Antibody variants against a peroxiredoxin

The target was a peroxiredoxin from unclassified Chloroflexota: MPTKGTVSLKSGALRQAATSWKERTEGTGAEGATSPEELLAAAHASCFSMALSARVAKAGAPATKLEVSAKVTFGPLPGGGNGVSSSALSVRASAPGLTAEKLRELAEDAAKNCPLSKALEGNVAISVQSALV

The starting antibody Fv, with each chain numbered sequentially, was: VH: QVQLVQSGAEVKKPGASVKVSCKASGYTFTHYYMEWVRQAPRQGLEWMGEINLLSGYTRLNQKFKDRVTMTRDTSTSTVYMELSSLRSEDTAVYYCARSAPGIGMNYWGQGTLVTVSS VL: DIVMTQTPLSLSVTPGQPASISCRSSQSLVYDGGISRLYWYLHKPGQPPQLLIYEASNRFSGVPDRFSGSGSGTDFTLKISRVEAEDVGVYYCMQWSPSSATFGGGTKVEIK

Folding the sequences together gives this model.
């Protein structure tokens, strides 16, 4: 199914991204095409980033920078078939006054409880790694 | 169906340790968290801590931080809580409870009575 | 640490009459854009605790609609519109912050 399409956001923050079933499975992403797994990863990372930012600020150590990524894996599911099996979150945080132990605690809670994590609950293994920089 | 089956009652002397087990079935063990909650006689519920069953990361009530260890064995779907340096005040029923994001502790074990007496 | 205060300590209620339990936290329980991480549990003698209400106002699956939760931030209420014999037990509110969970002191509900 070589049908091409685009996606966009009402806000305009993601103005237009090309999608293609053919390019999804065969492309490297170097031509600007994305995939459903990459879009889900971006959504999860964004949700986690906002949730963690609010938590560190509430703890009295507002972050000067959060670098967040997510890696979403498409693969075999328990019980057969394929689908999204995991989302691995990673954050590198600059937050004066925050200890690595406190960052890990807040990041674990954000990964557990952010709205997108709640939507993935029960079907997707969610993990998080955190580091101060 | 979700089931959490805990180890049996224990009697211990002050200064000893106790290790309570909680065997889970009926769900994908590593997709959830396990909480430990206790209730001493004529007292309220007290949260002891949480373990992430995927990573093993624990979040502990500071009251117990130096005396409690929580572990899990993913091959047997079993969670353990060990409380050391027992005191008479640790006499309580100890519960394991599975928690889910947003919902909280929605499935509970039957409880394990630990009695600490001289 | 977040302190949870429940009132009253006990209620004696005529069957079929309403009951109301108050829970107050020492800090706001709001997270993630307006979600109050406040929970209500019922603990009957001889049974494990059971979840009634999650995130302040949502009934857990299987909980009768005579139970309702309300409130936000620091002040919360559990209401039972018509108390039945099976509702006897101790009710606990619980906060569930990133660092800890804390139960309130409990409210014992009895039939008179």
């Amino acid at each position: 199914m070589p049908t091409k399409g685009t996606v966009s956001l009402k806000s305009g923050a993601l103005r237009q991204a090309a999608t293609s079933w053919k390019e999804r499975t065969e492309g490297t992403g170097a031509e600007g095409a994305t995939s459903p797994e990459e879009l889900l990863a971006a959504a999860h990372a964004s949700c986690f980033s906002m949730a963690l930012s609010a938590r560190v600020a509430k703890a009295g150590a507002p972050a000067t920078k959060l670098e967040v990524s997510a890696k979403v894996t498409f693969g075999p599911l328990p019980g057969g078939g394929n689908g999204v099996s995991s989302s691995a979150l990673s954050v590198r945080a600059s937050a004066p006054g925050l200890t690595a132990e406190k960052l890990r605690e807040l990041a674990e809670d954000a990964a557990k409880n952010c709205p997108l994590s709640k939507a993935l609950e029960g079907n997707v293994a969610i993990s998080v790694q955190s580091a101060l920089v | 169906q979700v089931q959490l089956v805990q180890s049996g009652a224990e009697v211990k002397k002050p200064g000893a340790s106790v290790k309570v087990s909680c065997k889970a079935s009926g769900y994908t063990f590593t997709h959830y968290y396990m909480e430990w909650v206790r209730q001493a006689p004529r007292q309220g519920l007290e949260w002891m801590g949480e373990i992430n069953l995927l990573s093993g990361y624990t979040r502990l009530n500071q009251k117990f931080k130096d005396r409690v260890t929580m572990t899990r064995d993913t091959s047997t779907s079993t969670v353990y809580m060990e409380l050391s340096s027992l005191r008479s005040e640790d006499t309580a029923v100890y519960y394991c409870a599975r928690s889910a994001p947003g919902i909280g502790m929605n499935y509970w074990g039957q409880g394990t009575l630990v009695t600490v007496s001289s | 640490d977040i302190v949870m205060t429940q009132t009253p300590l006990s209620l004696s209620v005529t069957p079929g009459q309403p009951a109301s339990i108050s829970c107050r936290s020492s800090q706001s329980l709001v997270y993630d854009g307006g979600i109050s991480r406040l929970y209500w549990y019922l603990h009957k003698p001889g049974q494990p605790p059971q979840l009634l209400i999650y995130e302040a106002s949502n009934r857990f699956s299987g909980v009768p609609d005579r139970f309702s939760g309300s409130g936000s931030g620091t002040d919360f209420t559990l209401k039972i519109s018509r108390v039945e014999a099976e509702d006897v037990g101790v009710y606990y509110c619980m906060q569930w912050s990133p660092s800890s969970a804390t139960f309130g002191g409990g409210t014992k509900v009895e039939i008179k």

All structures and outcomes described here were predicted by computation and have not been verified by measurement.

The first trial made heavy p.Pro101Arg in CDR-H3, where proline lay against target Lys112 and Glu121. Predicted binding surpassed that of the start, and this variant became the working design. Arginine formed a salt bridge and a backbone hydrogen bond with target Glu121, bonded to the backbone of Ala111, and reached Ser117, Lys118 and Ile126. Its length and positive charge probably both helped.

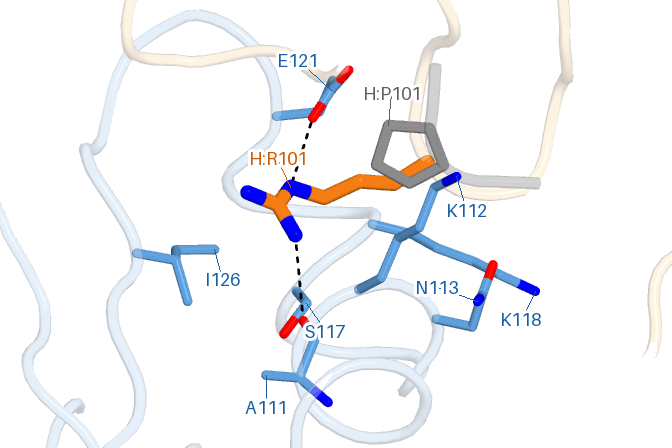
Heavy p.Pro101Arg, with the old side chain gray, the new one orange, and target residues including Lys112 and Glu121 blue. Only one of the repeated predictions is pictured each time, with dashes for its possible hydrogen bonds; the description keeps to bonds found in a majority of the models.

Next came heavy p.Leu54Lys in CDR-H2, where leucine touched target Ser127. Modelled binding after this change was greatly reduced, so leucine stayed. Lysine rested against target Ala125, while heavy Arg101 lost two hydrogen bonds. A positive charge may have suited this uncharged stretch poorly.

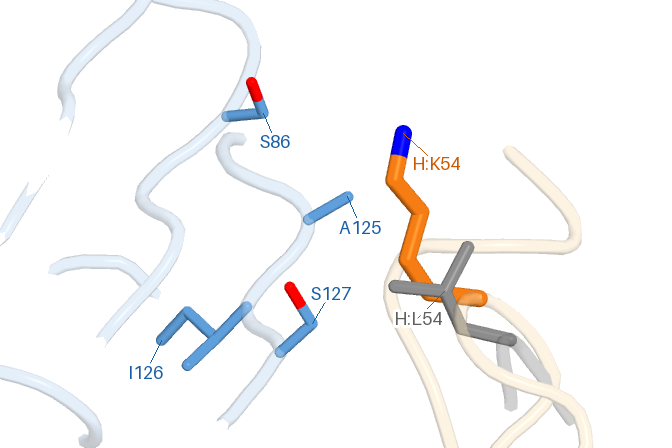
Heavy p.Leu54Lys beside target Ala125, Ile126 and Ser127.

The third trial combined heavy p.Glu50Gln in CDR-H2 with heavy p.Arg101Thr, replacing the salt-bridge partners of target Lys112 and Glu121, respectively. This yielded a binder predicted to grip far less firmly, and it was set aside. No reliable bound structure emerged. Losing both charge pairs was a plausible cause, but their contributions could not be separated.

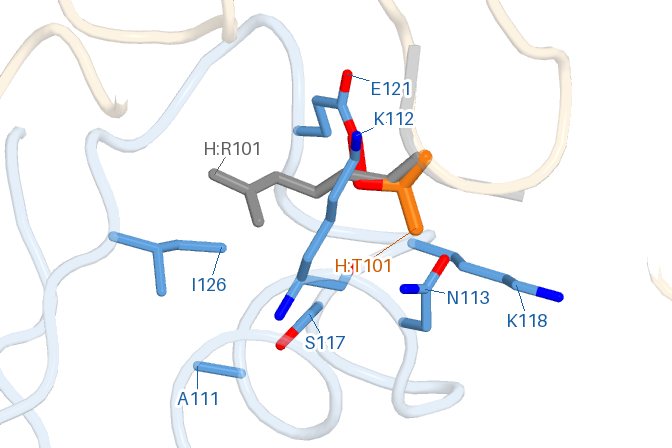
Heavy p.Arg101Thr among target Lys112, Ser117 and Glu121.

The fourth trial paired heavy p.Tyr57Asn in CDR-H2 with light p.Pro98Lys in CDR-L3. Tyrosine had rested on target Arg104 and Glu108, and proline on target Leu106 and Asp109. When the binder took on both, the computed result was a large loss of binding, and neither was kept. The antibody could not be placed with confidence; either change might have spoiled its fit against this helix.

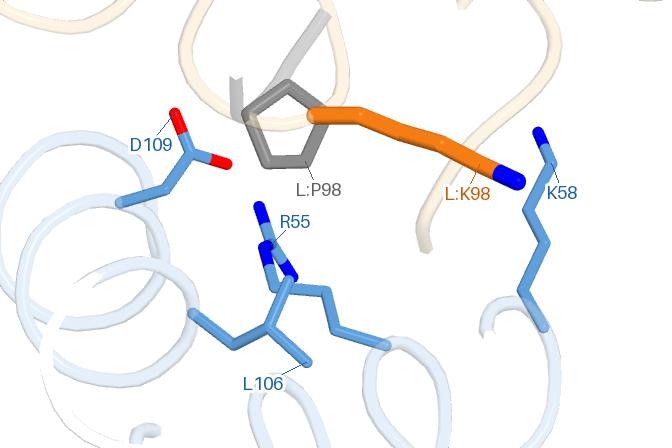
Light p.Pro98Lys, laid onto the earlier design's pose, near target Leu106 and Asp109.

The fifth trial introduced heavy p.Leu54Gln and heavy p.Gly104Ala. Leucine had touched target Ser127, whereas the glycine, in CDR-H3, had no lasting target contact. The pair seemed favorable to predicted binding and entered the working design. Glutamine only grazed target Ala125 and Ile126, and alanine made no steady contact. Elsewhere, heavy Gly102 gained a backbone hydrogen bond to target Asn113, and light Tyr31 and Trp96 gained packing, while heavy Glu35 and Arg59 lost salt bridges. These mixed shifts did not clearly explain the gain, and neither change could be credited alone.

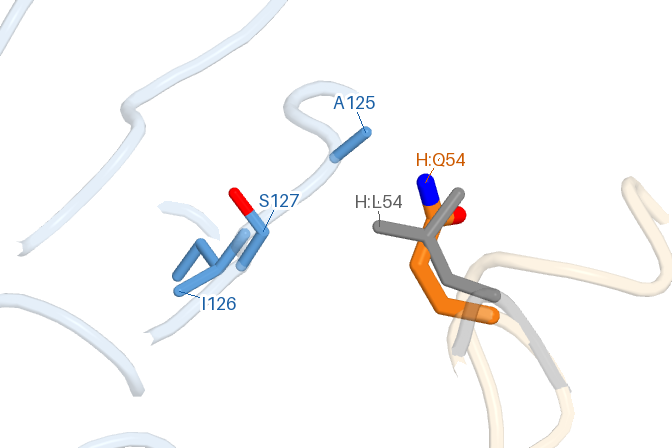
Heavy p.Leu54Gln beside target Ala125, Ile126 and Ser127.

Heavy p.Arg101Val then replaced the arginine that paired with target Glu121 and touched several surrounding residues. Predicted binding trailed far behind that of the working design, which kept arginine. Valine still met target Ser117, Lys118 and Glu121, but no longer Lys112 or Ile126. Its short, nonpolar side chain could not supply the salt bridge, a likely reason for the loss.

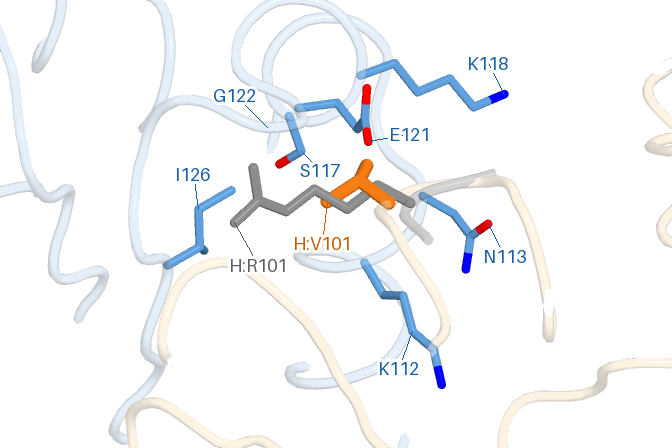
Heavy p.Arg101Val among target Ser117, Lys118 and Glu121.

The seventh trial made heavy p.His31Phe in CDR-H1. Histidine had hydrogen-bonded to the backbone of target Gly122 and lain along Asn123, Val124 and Ala125. Computed binding after the change fell sharply, and histidine remained. Phenylalanine contacted all of these residues but made no hydrogen bond, suggesting that this target loop needed a polar partner as well as a ring.

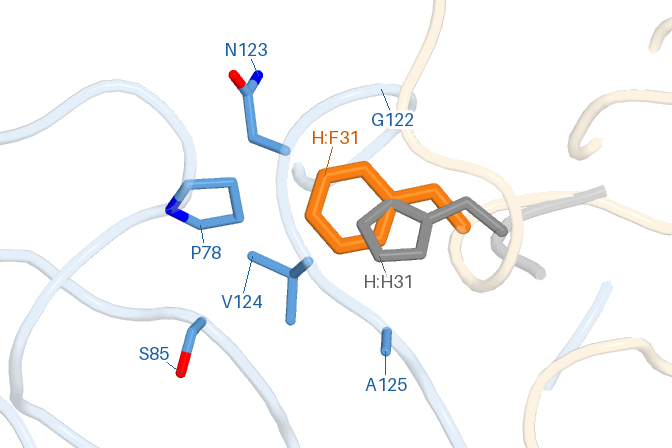
Heavy p.His31Phe beside target Gly122, Asn123, Val124 and Ala125.

Heavy p.Ala100Asn altered a CDR-H3 residue that only brushed target Glu121. It yielded a binder expected to hold less firmly, and was dropped. Asparagine both packed against target Glu121 and hydrogen-bonded to it, so the contacts did not explain the decline. Accommodating a larger side chain may have cost more than the bond returned.

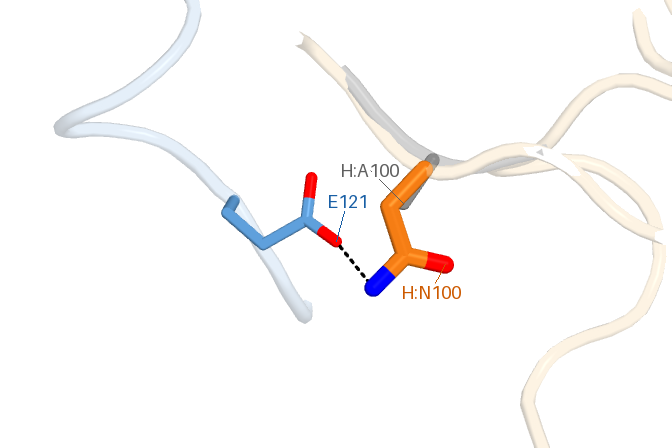
Heavy p.Ala100Asn next to target Glu121.

The ninth trial tested heavy p.Arg101Thr alone, again replacing the charged partner of target Glu121. The result was a large predicted loss of binding, and arginine was retained. Threonine hydrogen-bonded to target Glu121 and the backbone of Lys112, but lacked the salt bridge and the contact with Ile126. Neutral hydrogen bonds apparently could not replace arginine's charge and reach.

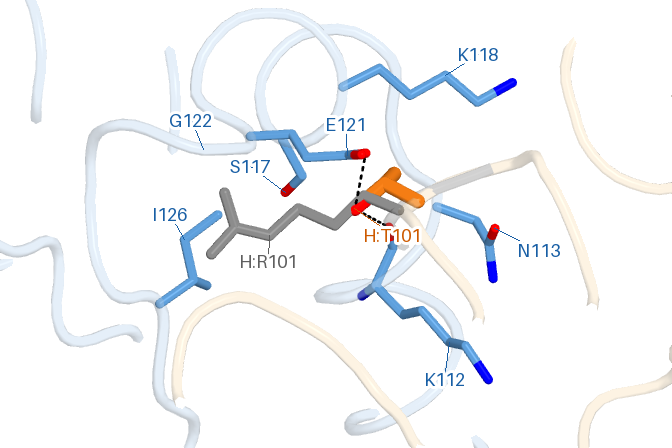
Heavy p.Arg101Thr among target Lys112, Glu121 and Ile126.

The tenth trial joined heavy p.Tyr57Thr with heavy p.Arg101Pro, exchanging the ring that lay on target Arg104 and Glu108 and the arginine paired with target Glu121. In the model, the combination seemed strongly unfavorable to binding, and it was discarded. Threonine touched only target Glu108, while proline met target Ser117, Lys118 and Glu121 without a salt bridge. Both losses could have contributed.

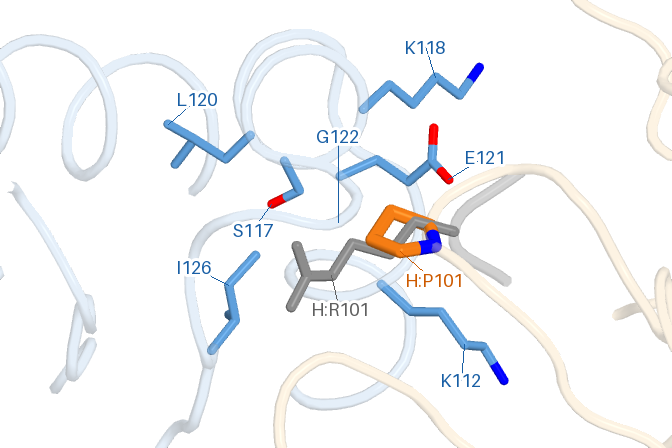
Heavy p.Arg101Pro among target Ser117, Lys118 and Glu121.

Heavy p.Asn52Arg replaced a CDR-H2 residue hydrogen-bonded to target Glu108. The variant's predicted binding fell far short of the working design's, so asparagine stayed. No dependable pose was obtained. Although arginine could in principle pair with glutamate, it may have been too long for this space.

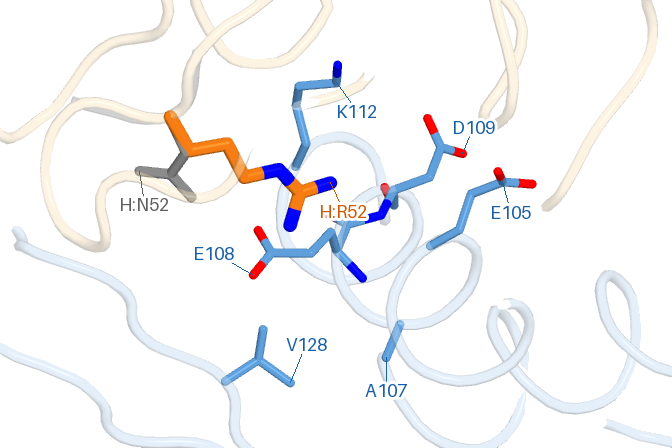
Heavy p.Asn52Arg, laid onto the earlier design's pose, near target Glu108, Asp109 and Lys112.

The twelfth trial isolated heavy p.Tyr57Thr, at the contact with target Arg104 and Glu108. Modelled binding after this change was much reduced, and tyrosine was kept. Threonine scarcely reached target Glu108 and missed Arg104. The broad aromatic ring probably spanned a turn of helix that a short side chain could not cover.

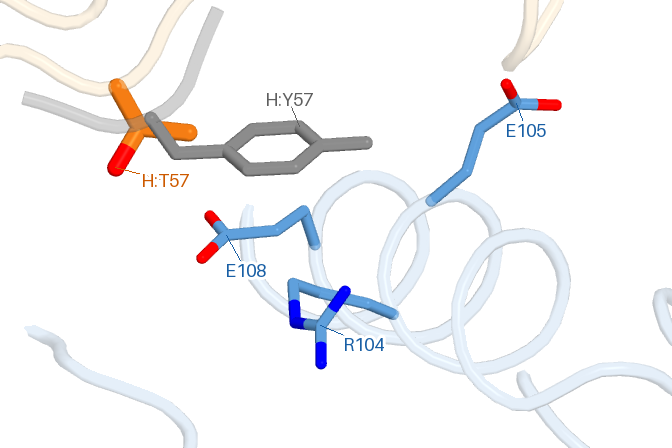
Heavy p.Tyr57Thr beside target Arg104, Glu105 and Glu108.

Light p.Trp96Asp replaced a CDR-L3 tryptophan that leaned against target Lys112. It yielded a binder predicted to grip more firmly, which became the working design. Aspartate made only marginal contact with that lysine, and light Tyr31 lost its packing against target Arg55 and Lys58, so direct contacts did not account for the gain. A negative charge near the lysine may have helped at a distance.

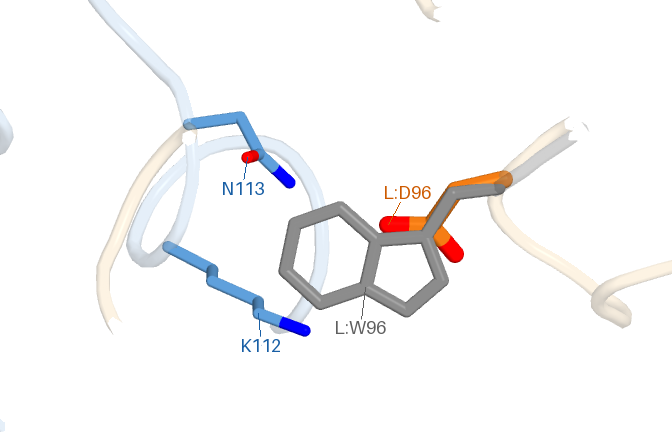
Light p.Trp96Asp near target Lys112 and Asn113.

Heavy p.Ala100Trp exchanged the alanine that now lightly touched target Lys112 and Glu121. When the binder took on this change, computed binding declined, and alanine was retained. Tryptophan pressed against target Glu121, but heavy Arg101 lost its backbone hydrogen bond to that residue, and heavy His31 lost contact with target Asn123. Together with the asparagine result, this suggested limited room for a larger residue.

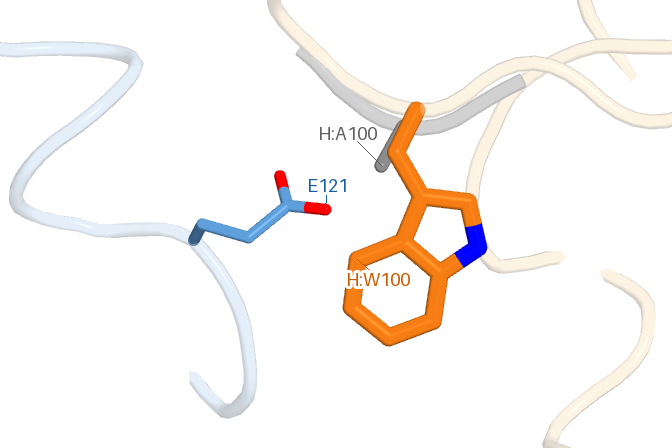
Heavy p.Ala100Trp next to target Glu121.

Light p.Pro98Arg replaced the proline seated against target Leu106 and Asp109. It appeared highly unfavorable to predicted binding and was not adopted. The bound arrangement was too uncertain to assign contacts. Like lysine in the earlier paired trial, arginine put a long, charged side chain in place of a compact ring, possibly disturbing both packing and loop shape.

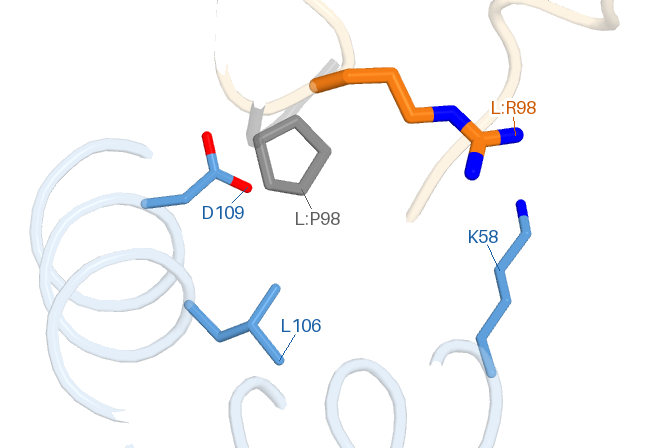
Light p.Pro98Arg near target Lys58, Leu106 and Asp109.

The best design overall carried heavy p.Leu54Gln, p.Pro101Arg and p.Gly104Ala with light p.Trp96Asp, and was predicted to bind far better than the start.

Its sequence was: VH: QVQLVQSGAEVKKPGASVKVSCKASGYTFTHYYMEWVRQAPRQGLEWMGEINLQSGYTRLNQKFKDRVTMTRDTSTSTVYMELSSLRSEDTAVYYCARSARGIAMNYWGQGTLVTVSS VL: DIVMTQTPLSLSVTPGQPASISCRSSQSLVYDGGISRLYWYLHKPGQPPQLLIYEASNRFSGVPDRFSGSGSGTDFTLKISRVEAEDVGVYYCMQDSPSSATFGGGTKVEIK

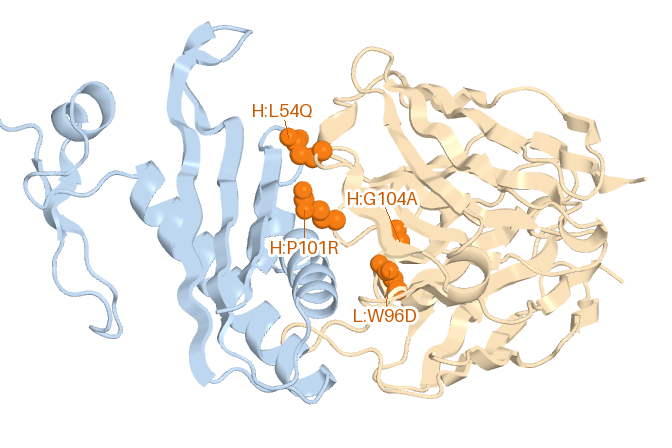
The final complex, with the target pale blue, the binder pale orange, and side chains differing from the start as orange spheres.

Against this target, the predictions favored a long, positive side chain at heavy position 101, where arginine paired with target Glu121 and outperformed proline, valine and threonine. They also favored acidic surroundings for target Lys112, supplied by salt bridges from heavy Glu35 and Glu50 and perhaps by nearby light Asp96. Light Asp32, Arg37 and Glu55 paired with target Arg55, Asp109 and Lys118, respectively, although these positions were never varied.

Around those charges, the predictions favored a hydrogen-bonding ring at heavy His31, a short polar side chain at heavy Asn52, a broad aromatic at heavy Tyr57, a small residue at heavy Ala100 and a compact ring at light Pro98. Heavy Gln54 and Ala104 were supported only as a pair. The changes to avoid, by the same predictions, were shortening heavy residues 57 or 101, removing the polarity of heavy 31, enlarging heavy 100, and placing long, positive side chains at heavy 52, heavy 54 or light 98.